Changes to a minibinder against an archaeal FAD/NAD(P)-binding domain protein

The target is the FAD/NAD(P)-binding domain-containing protein from a Euryarchaeota archaeon.

Target sequence: MKKVIVLGNTLDALSAAHYILDTCRNTEIQLIAETAEIGLSAEAPGIFKKWPPCPNHWISDMKSQTPNKESTAVRRSWFEKALAIQLSNRGCNIQLKTRVSTITPDQIHVVGAGAIGTSTIHYDVILDFRQHIIGPEWFGGIISSRLEAPEEISGIRSDGTTEVWINQESEHVNNWIQTTTWNGEDPRNALIQDIEEGIFKARSKVDTIIQPSDSR

Starting binder: GAYEDLLEEVRELVEEFRRKGKSYSDDEIERLADKMYDIIIKYLPSNDVNLILRFFDYFERELFR

Backbone model:
Amino acid sequence: MKKVIVLGNTLDALSAAHYILDTCRNTEIQLIAETAEIGLSAEAPGIFKKWPPCPNHWISDMKSQTPNKESTAVRRSWFEKALAIQLSNRGCNIQLKTRVSTITPDQIHVVGAGAIGTSTIHYDVILDFRQHIIGPEWFGGIISSRLEAPEEISGIRSDGTTEVWINQESEHVNNWIQTTTWNGEDPRNALIQDIEEGIFKARSKVDTIIQPSDSR
Amino acid sequence: GAYEDLLEEVRELVEEFRRKGKSYSDDEIERLADKMYDIIIKYLPSNDVNLILRFFDYFERELFR
Repeated sequence: MKKVIVLGNTLDALSAAHYILDTCRNTEIQLIAETAEIGLSAEAPGIFKKWPPCPNHWISDMKSQTPNKESTAVRRSWFEKALAIQLSNRGCNIQLKTRVSTITPDQIHVVGAGAIGTSTIHYDVILDFRQHIIGPEWFGGIISSRLEAPEEISGIRSDGTTEVWINQESEHVNNWIQTTTWNGEDPRNALIQDIEEGIFKARSKVDTIIQPSDSR
Repeated sequence: GAYEDLLEEVRELVEEFRRKGKSYSDDEIERLADKMYDIIIKYLPSNDVNLILRFFDYFERELFR
């Protein structure tokens, strides 16, 4: 039984954990998150070209928020929560409010207000998603109507609202239901790029994970 | 009982947060999540993370619906 630790609470971390569960047998996965929950603080773009943007079995029931045939966006926070819930359903051990204080070659030391408090965790493989390159700032949010302006980056959610992202001044967008900011290179591809980054990082470790343990 | 008390405490917190309007900073959301977590673990086992995440899913939908 190989012990895999995934550090982080972002879409790439969640995708990496799901990918390892798909591709590696006899693996115990623990995901360590510093935050009190997963998804809520992720007001990132949810625009997609194809639904689902990942294997369908990674996603718990999204109920009325499930994208329909006209949808081109999903609320990022709800999508990430669905992945986290399903990750837990699939047997990944998730730790909230838990911070890594020290990493050694075969152990991590953690602290925090979460369930495992101050403790030491042995690992065979570690994937660290806690650091990200910060890109340009975008202003964005949700409006109640569809945009006809082709210069704005937008997507239609299953509830009929429109997600919009702007990096220049625009007088075309008003009646915001919700506003936010996001840092990144490309709102159109942020969702799929984060998923693919998680898969890429996980794939680089598969050979190590499936290798037989030493007999000692 | 205890479940109804949990719902009432979190609902009061969510309603207080909603009165601030339609724009929230990352820091404000993080503080809200911390407060919700502290309430939730008063009533639920802190090691049942699946259940905790399901409660966050429910209240997030109330907050941002």

Every structure and binding outcome here is computed, and none has been measured.

Trial 1 makes p.Ser23Met/p.Asp26Ala in the starting binder, which serves as the template. Think of it as neutral for predicted binding. In the binder's loop, Ser23 hydrogen-bonds to target Thr179, whereas Met23 rests against target Gln178, perhaps an even trade. Position 26 only grazes the target in either form. The template stays.

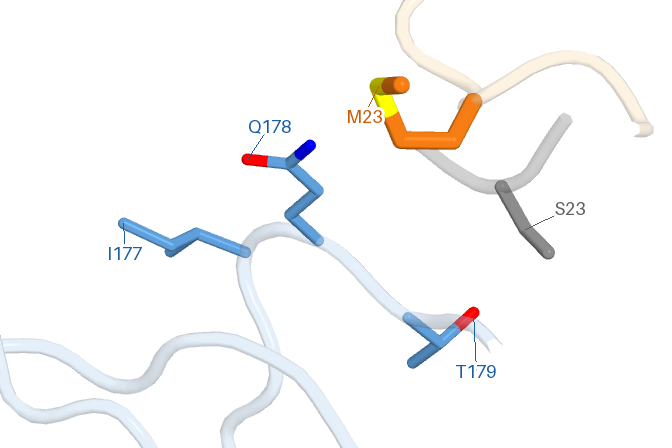
Binder p.Ser23Met beside target Ile177, Gln178 and Thr179, with the old side chain gray, the new one orange and target residues blue. Each close-up shows one of several predicted models, with close polar atoms joined by dashes; only those that persist from model to model count as bonds in the text.

Trial 2, p.Ala33Leu/p.Asn47Val, enters as a large predicted regression and is dropped. On helix 2, Leu33 presses against target Glu37, which alanine only brushed, while Val47 loses the loop's faint contact with target Ala115. Binder Ile29 and Glu60 both leave target Leu40. Crowding at 33 could be responsible, but the two changes cannot be separated.

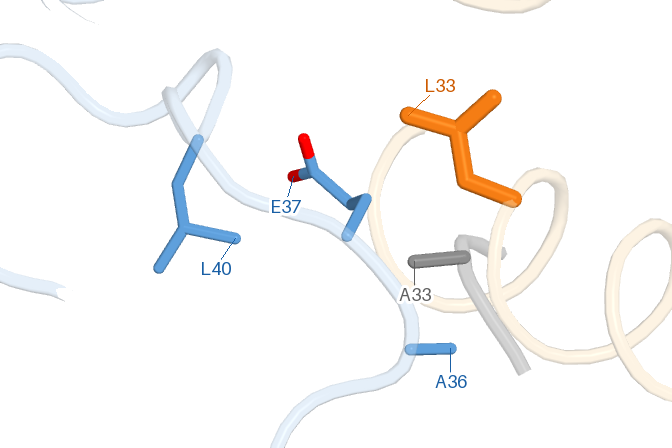
Binder p.Ala33Leu with target Ala36, Glu37 and Leu40.

I'd call trial 3, p.Lys22Pro/p.Ser46Lys, a winner for predicted binding. Ser46 lies against target Ala115; the longer Lys46 keeps that contact, adds target Gly114 and hydrogen-bonds to the backbone of target Ala113. Pro22 has little contact with the target, though it may stiffen its loop. Either could contribute, and both enter the template.

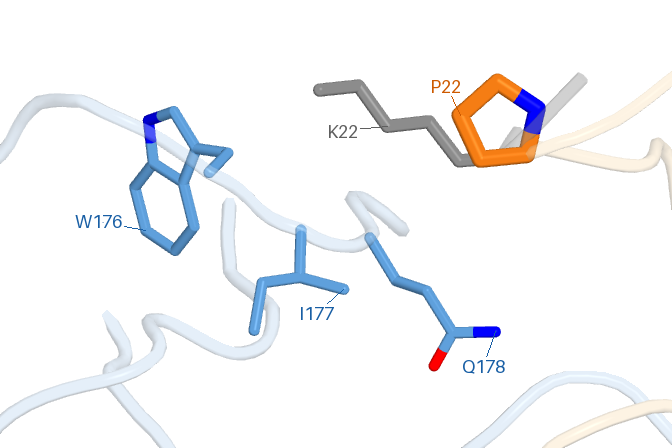
Binder p.Lys22Pro with target Trp176, Ile177 and Gln178.

Think of trial 4, p.Tyr37Phe/p.Val49Ile, as leaving predicted binding level. Phe37 covers target Ala36, Leu96 and Lys97 as tyrosine does, and Ile49 on helix 3 keeps valine's contacts with target Ile94 and Leu96. The tyrosine hydroxyl appears dispensable, and the nonpolar patch seems to accept either branched side chain. Neither change is kept.

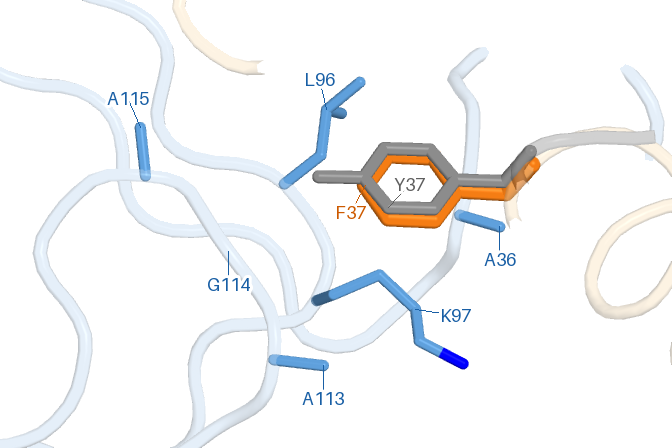
Binder p.Tyr37Phe with target Ala36, Leu96, Lys97 and Ala113 to Ala115.

Trial 5, p.Arg18Lys/p.Asp26Gln/p.Ile40Leu, is a predicted improvement on the template. Binder positions 18 and 40 have no lasting target contact before or after, and Gln26 merely shifts a glancing contact from target Ala42 to Ser41. These contacts do not explain the gain. Nearby, binder Pro22 and Ser23 form new hydrogen bonds with target Gln178 and Thr179, but similar bonds appear in the neutral trial 4. All three changes join the template.

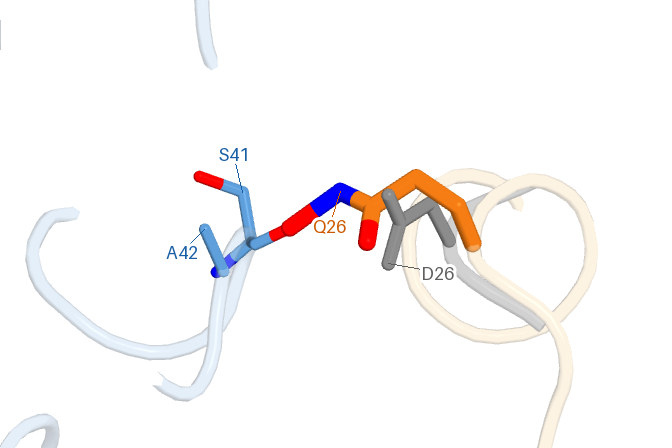
Binder p.Asp26Gln with target Ser41 and Ala42.

I'd call trial 6, p.Leu53Met/p.Arg65Asp, a loser for predicted binding, and it is discarded. Met53 on helix 3 keeps target Ala84 and Ile85 but exchanges Glu37 and Lys81 for Ile94. The terminal Arg65 lies against target Ile142, forms a salt bridge with Asp159 and bonds through its backbone to Arg157 and Gln178. Asp65 loses all of this, plausibly because target Asp159 repels it, though Met53 may share the cost.

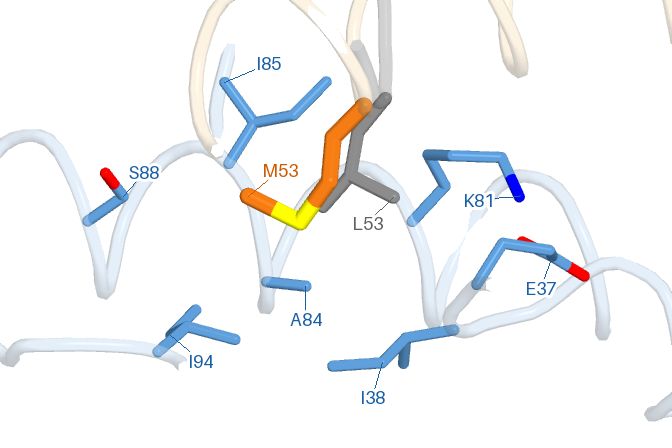
Binder p.Leu53Met with target Glu37, Ile38, Lys81, Ala84, Ile85, Ser88 and Ile94.

Think of trial 7, p.Ile41Thr/p.Arg61Lys/p.Phe64Tyr, as neutral in the prediction. Tyr64 keeps phenylalanine's contact with target Arg75, leaves Leu40 and gains a hydrogen bond to Gln178. Binder position 61 moves from target Ser64 to Gln65 and Trp78, while position 41 stays off the interface. The exchanges seem to balance, and the template stands.

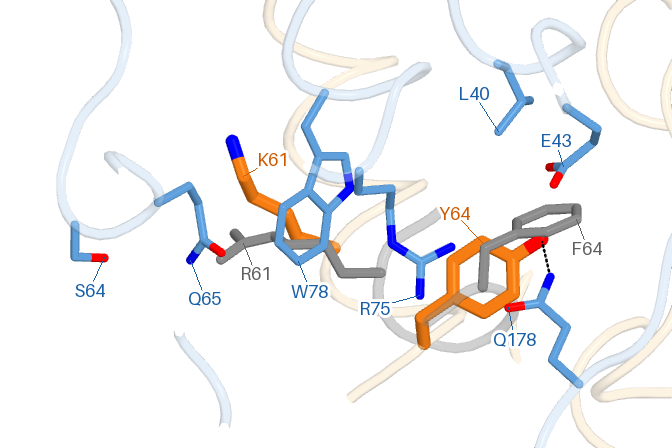
Binder p.Phe64Tyr and p.Arg61Lys with target Leu40, Glu43, Ser64, Gln65, Arg75, Trp78 and Gln178.

Trial 8, p.Leu63Arg/p.Arg65Glu, is a predicted regression and is not kept. Arg63 loses the backbone hydrogen bond that leucine makes to target Gln178. Glu65 abandons the site around target Asp159 and bonds to target Gln65 instead. A second acid failing to hold that site supports charge repulsion, although neither has been tried alone.

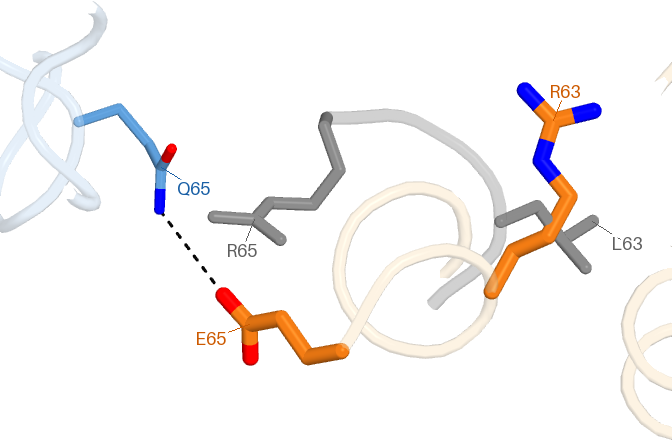
Binder p.Arg65Glu and p.Leu63Arg with target Gln65, the old binder superimposed on the new pose.

I'd call trial 9, p.Ala33Leu/p.Asn47Leu, a heavy loser for predicted binding. Leu33 pushes against target Glu37, Leu40 and Ser41, and Leu47 loses the light touch on target Ala115. The binder shifts, and its Pro22 and Ser23 give up their hydrogen bonds to target Gln178 and Thr179. Bulk at 33 may force the move, but Asn47 is again replaced too. The template stays.

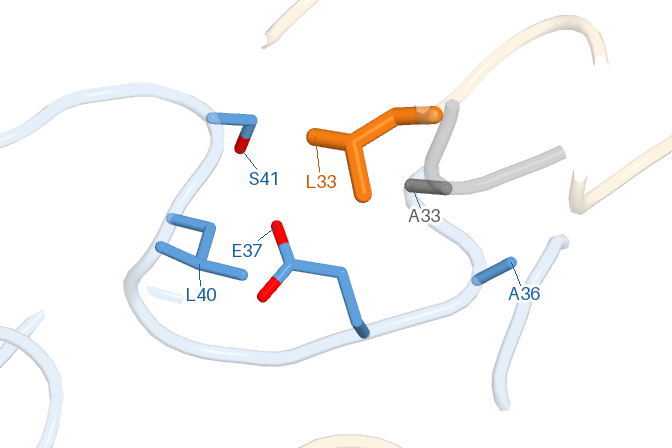
Binder p.Ala33Leu with target Ala36, Glu37, Leu40 and Ser41.

Think of trial 10, p.Tyr37Ile/p.Asn47Leu, as a severe downgrade to predicted binding, also discarded. The binder has no reliable placement, so its new contacts cannot be read. Isoleucine may be unable to cover target Ala36, Leu96 and Lys97 as a ring does. Asn47 may also matter for shaping the loop that leads into helix 3.

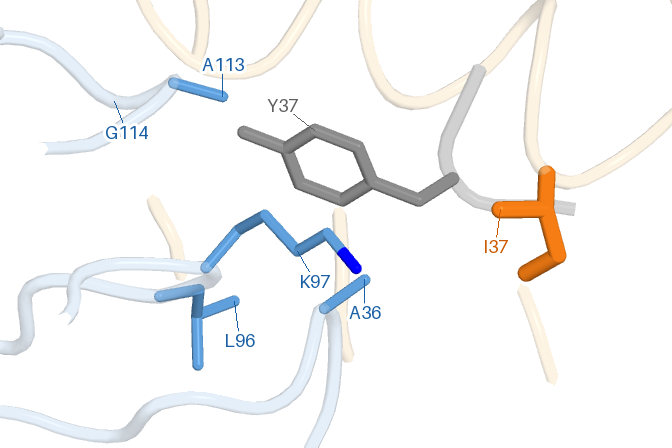
Binder p.Tyr37Ile with target Ala36, Leu96, Lys97, Ala113 and Gly114.

Trial 11, p.Asn47Ile/p.Phe56Pro/p.Leu63Met, is a large predicted regression and is set aside. Again the docking is too uncertain to interpret. The template's Phe56 lies against target Glu37 and Lys81; proline removes that ring and probably distorts helix 3. Its effect cannot be separated from losing Asn47 or replacing Leu63, whose backbone bonds to target Gln178.

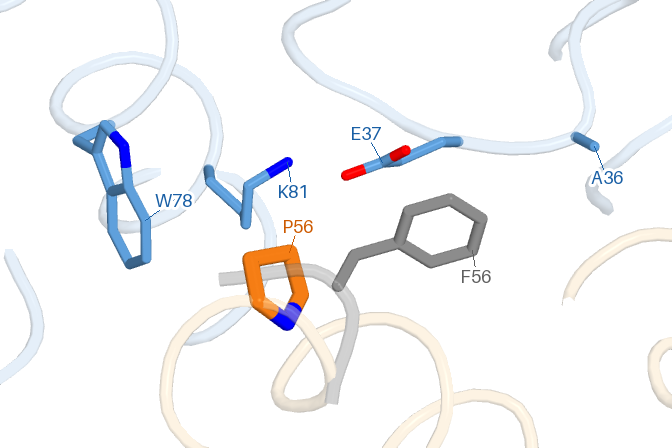
Binder p.Phe56Pro with target Ala36, Glu37, Trp78 and Lys81.

I'd call trial 12, p.Tyr24Asn/p.Tyr37Glu/p.Phe56Tyr, far weaker in predicted binding. Glu37 in the binder gains a salt bridge to target Lys97 but loses Leu96, suggesting that charge is a poor substitute for nonpolar cover. Tyr56 trades target Lys81 for Leu40. Asn24 pairs its backbone with target Thr179, while binder Pro22 and Ser23 lose their hydrogen bonds. No single cause is isolated, and nothing is carried forward.

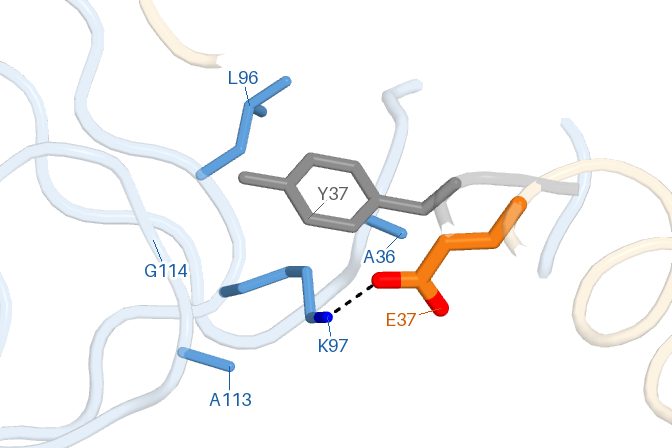
Binder p.Tyr37Glu with target Ala36, Leu96, Lys97, Ala113 and Gly114.

Think of trial 13, p.Lys46Arg/p.Arg54Tyr/p.Arg65Gln, as a draw for predicted binding. Arg46 preserves lysine's bond to the backbone of target Ala113. Tyr54 loses a salt bridge to target Asp61 but keeps Ile85 and adds Met62. Gln65 retains arginine's contacts, with a hydrogen bond to target Asp159 replacing the salt bridge, so a neutral donor appears sufficient there. The template is unchanged.

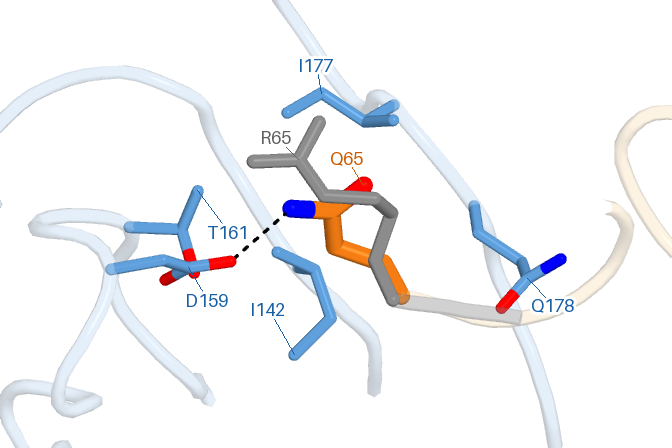
Binder p.Arg65Gln with target Ile142, Asp159, Thr161, Ile177 and Gln178.

Trial 14, p.Ser23Thr/p.Leu53Arg, is a steep predicted regression and is dropped. Thr23 loses serine's hydrogen bonds to target Thr179. Arg53 bonds to the backbone of target Ala84 but leaves Lys81, and it puts a charge against nonpolar Ala84 and Ile85. Since Met23 also lost a bond to Thr179 in a neutral trial, Arg53 is the likelier cause, though this is unproven.

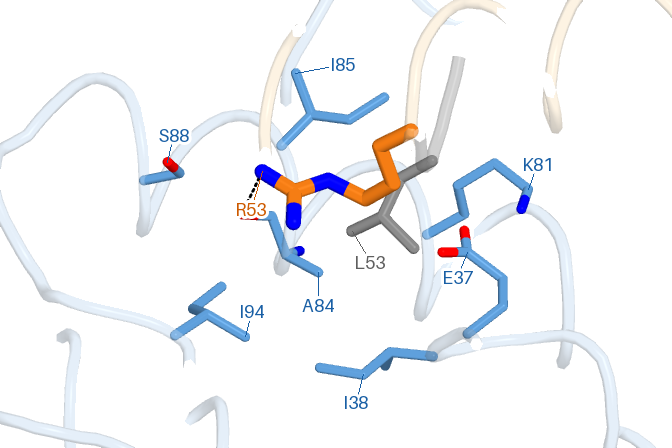
Binder p.Leu53Arg with target Glu37, Ile38, Lys81, Ala84, Ile85, Ser88 and Ile94.

I'd call trial 15, p.Lys46Val/p.Arg61Thr, a loser in the prediction, and the template stays. Val46 touches target Gly114 and Ala115, but its side chain cannot hydrogen-bond to the backbone of Ala113. The shorter Thr61 scarcely reaches target Ser64, where arginine rests. Lost reach at either position could account for the result.

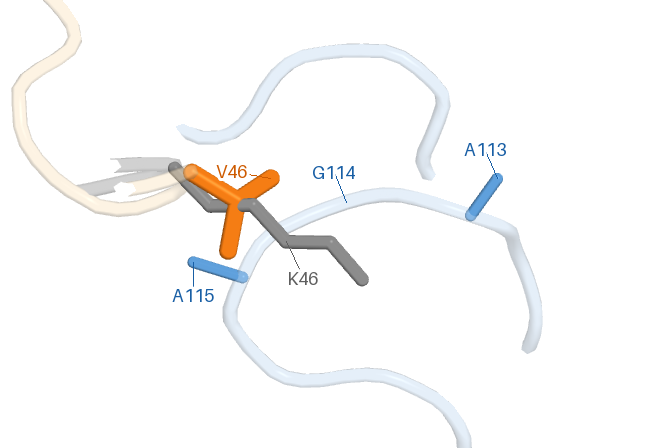
Binder p.Lys46Val with target Ala113, Gly114 and Ala115.

Think of trial 16, p.Gln26Leu/p.Asp34Pro/p.Phe64Tyr, as a downgrade to predicted binding, not carried forward. Pro34 removes the salt bridge to target Lys97 and may bend helix 2. Leu26 gains contacts with target Glu43 and Gln178 to Thr180, while binder Pro22 and Ser23 lose their bonds. Tyr64 behaves much as in the neutral trial 7, which points toward the other two changes.

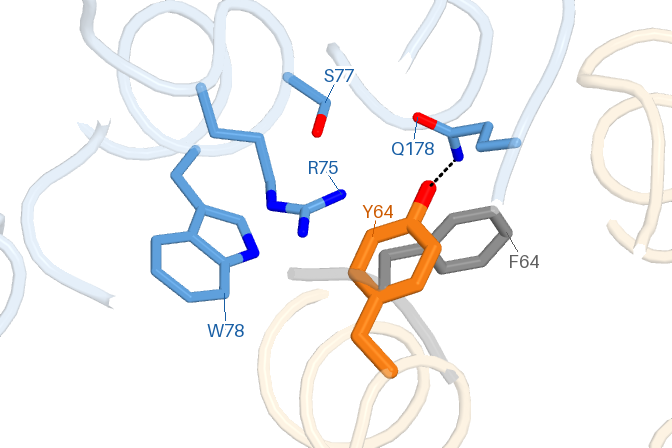
Binder p.Phe64Tyr with target Arg75, Ser77, Trp78 and Gln178, the old binder superimposed on the new pose.

Trial 17, p.Asn47Phe/p.Glu60Trp, is a large predicted regression and is discarded. Glu60 on helix 3 forms salt bridges with target Arg75 and Lys81 and a hydrogen bond with Ser77, despite the nearby negative charge of target Glu37. Trp60 keeps target Leu40 and bonds to Glu37 but forfeits those polar partners, a likely cost. Phe47 only skims target Ala115, as asparagine does, yet may also contribute.

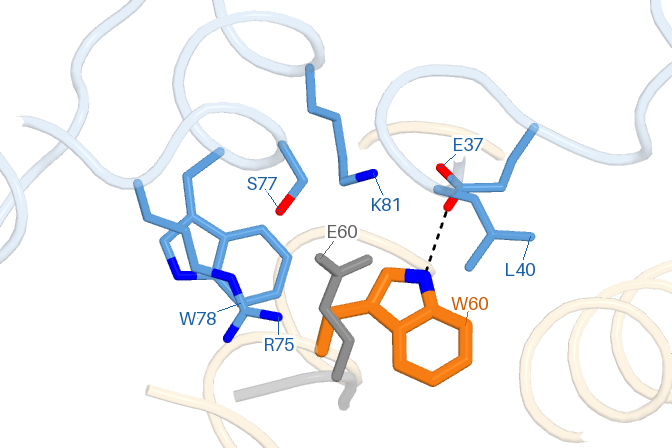
Binder p.Glu60Trp with target Glu37, Leu40, Arg75, Ser77, Trp78 and Lys81.

The best design is the template from trial 5, carrying p.Arg18Lys/p.Lys22Pro/p.Asp26Gln/p.Ile40Leu/p.Ser46Lys. It is predicted to bind better than the starting binder, with a confidently modelled interface.

Final binder: GAYEDLLEEVRELVEEFKRKGPSYSQDEIERLADKMYDILIKYLPKNDVNLILRFFDYFERELFR

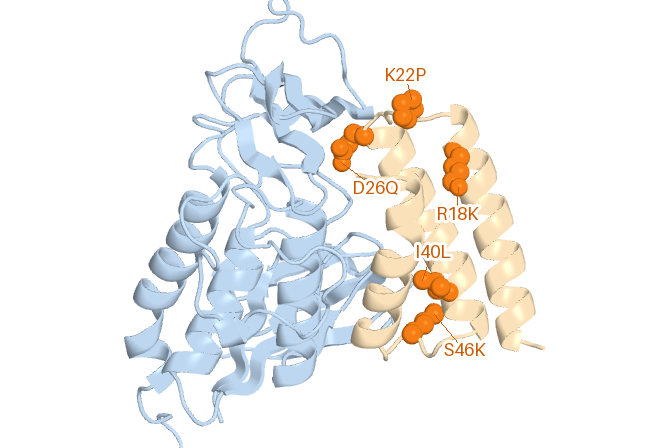
The final complex, with the target pale blue, the binder pale orange and side chains that differ from the start as orange spheres.

The predictions favor a nonpolar core on binder helices 2 and 3: Ile29 against target Leu40, an aromatic ring at 37 over target Ala36, Leu96 and Lys97, valine or isoleucine at 49 against target Ile94 and Leu96, leucine at 53 against target Ala84 and Ile85, and Phe56 beside target Glu37 and Lys81. Around it they favor Asp34 facing target Lys97, Glu60 facing target Arg75 and Lys81, lysine or arginine at 46 reaching the backbone of target Ala113, and arginine or glutamine at 65 for target Asp159. In the final model, the binder's Pro22–Ser23 loop and Leu63 backbone also hold target Gln178 and Thr179.

The predictions disfavor acids at binder position 65, arginine at 53, nonaromatic residues at 37, bulk at 33 and proline within the helices. They also favor keeping Asn47 despite its slight contact, since every design with a nonpolar replacement is predicted to be far worse. All trials combine changes, so each of these preferences remains an inference.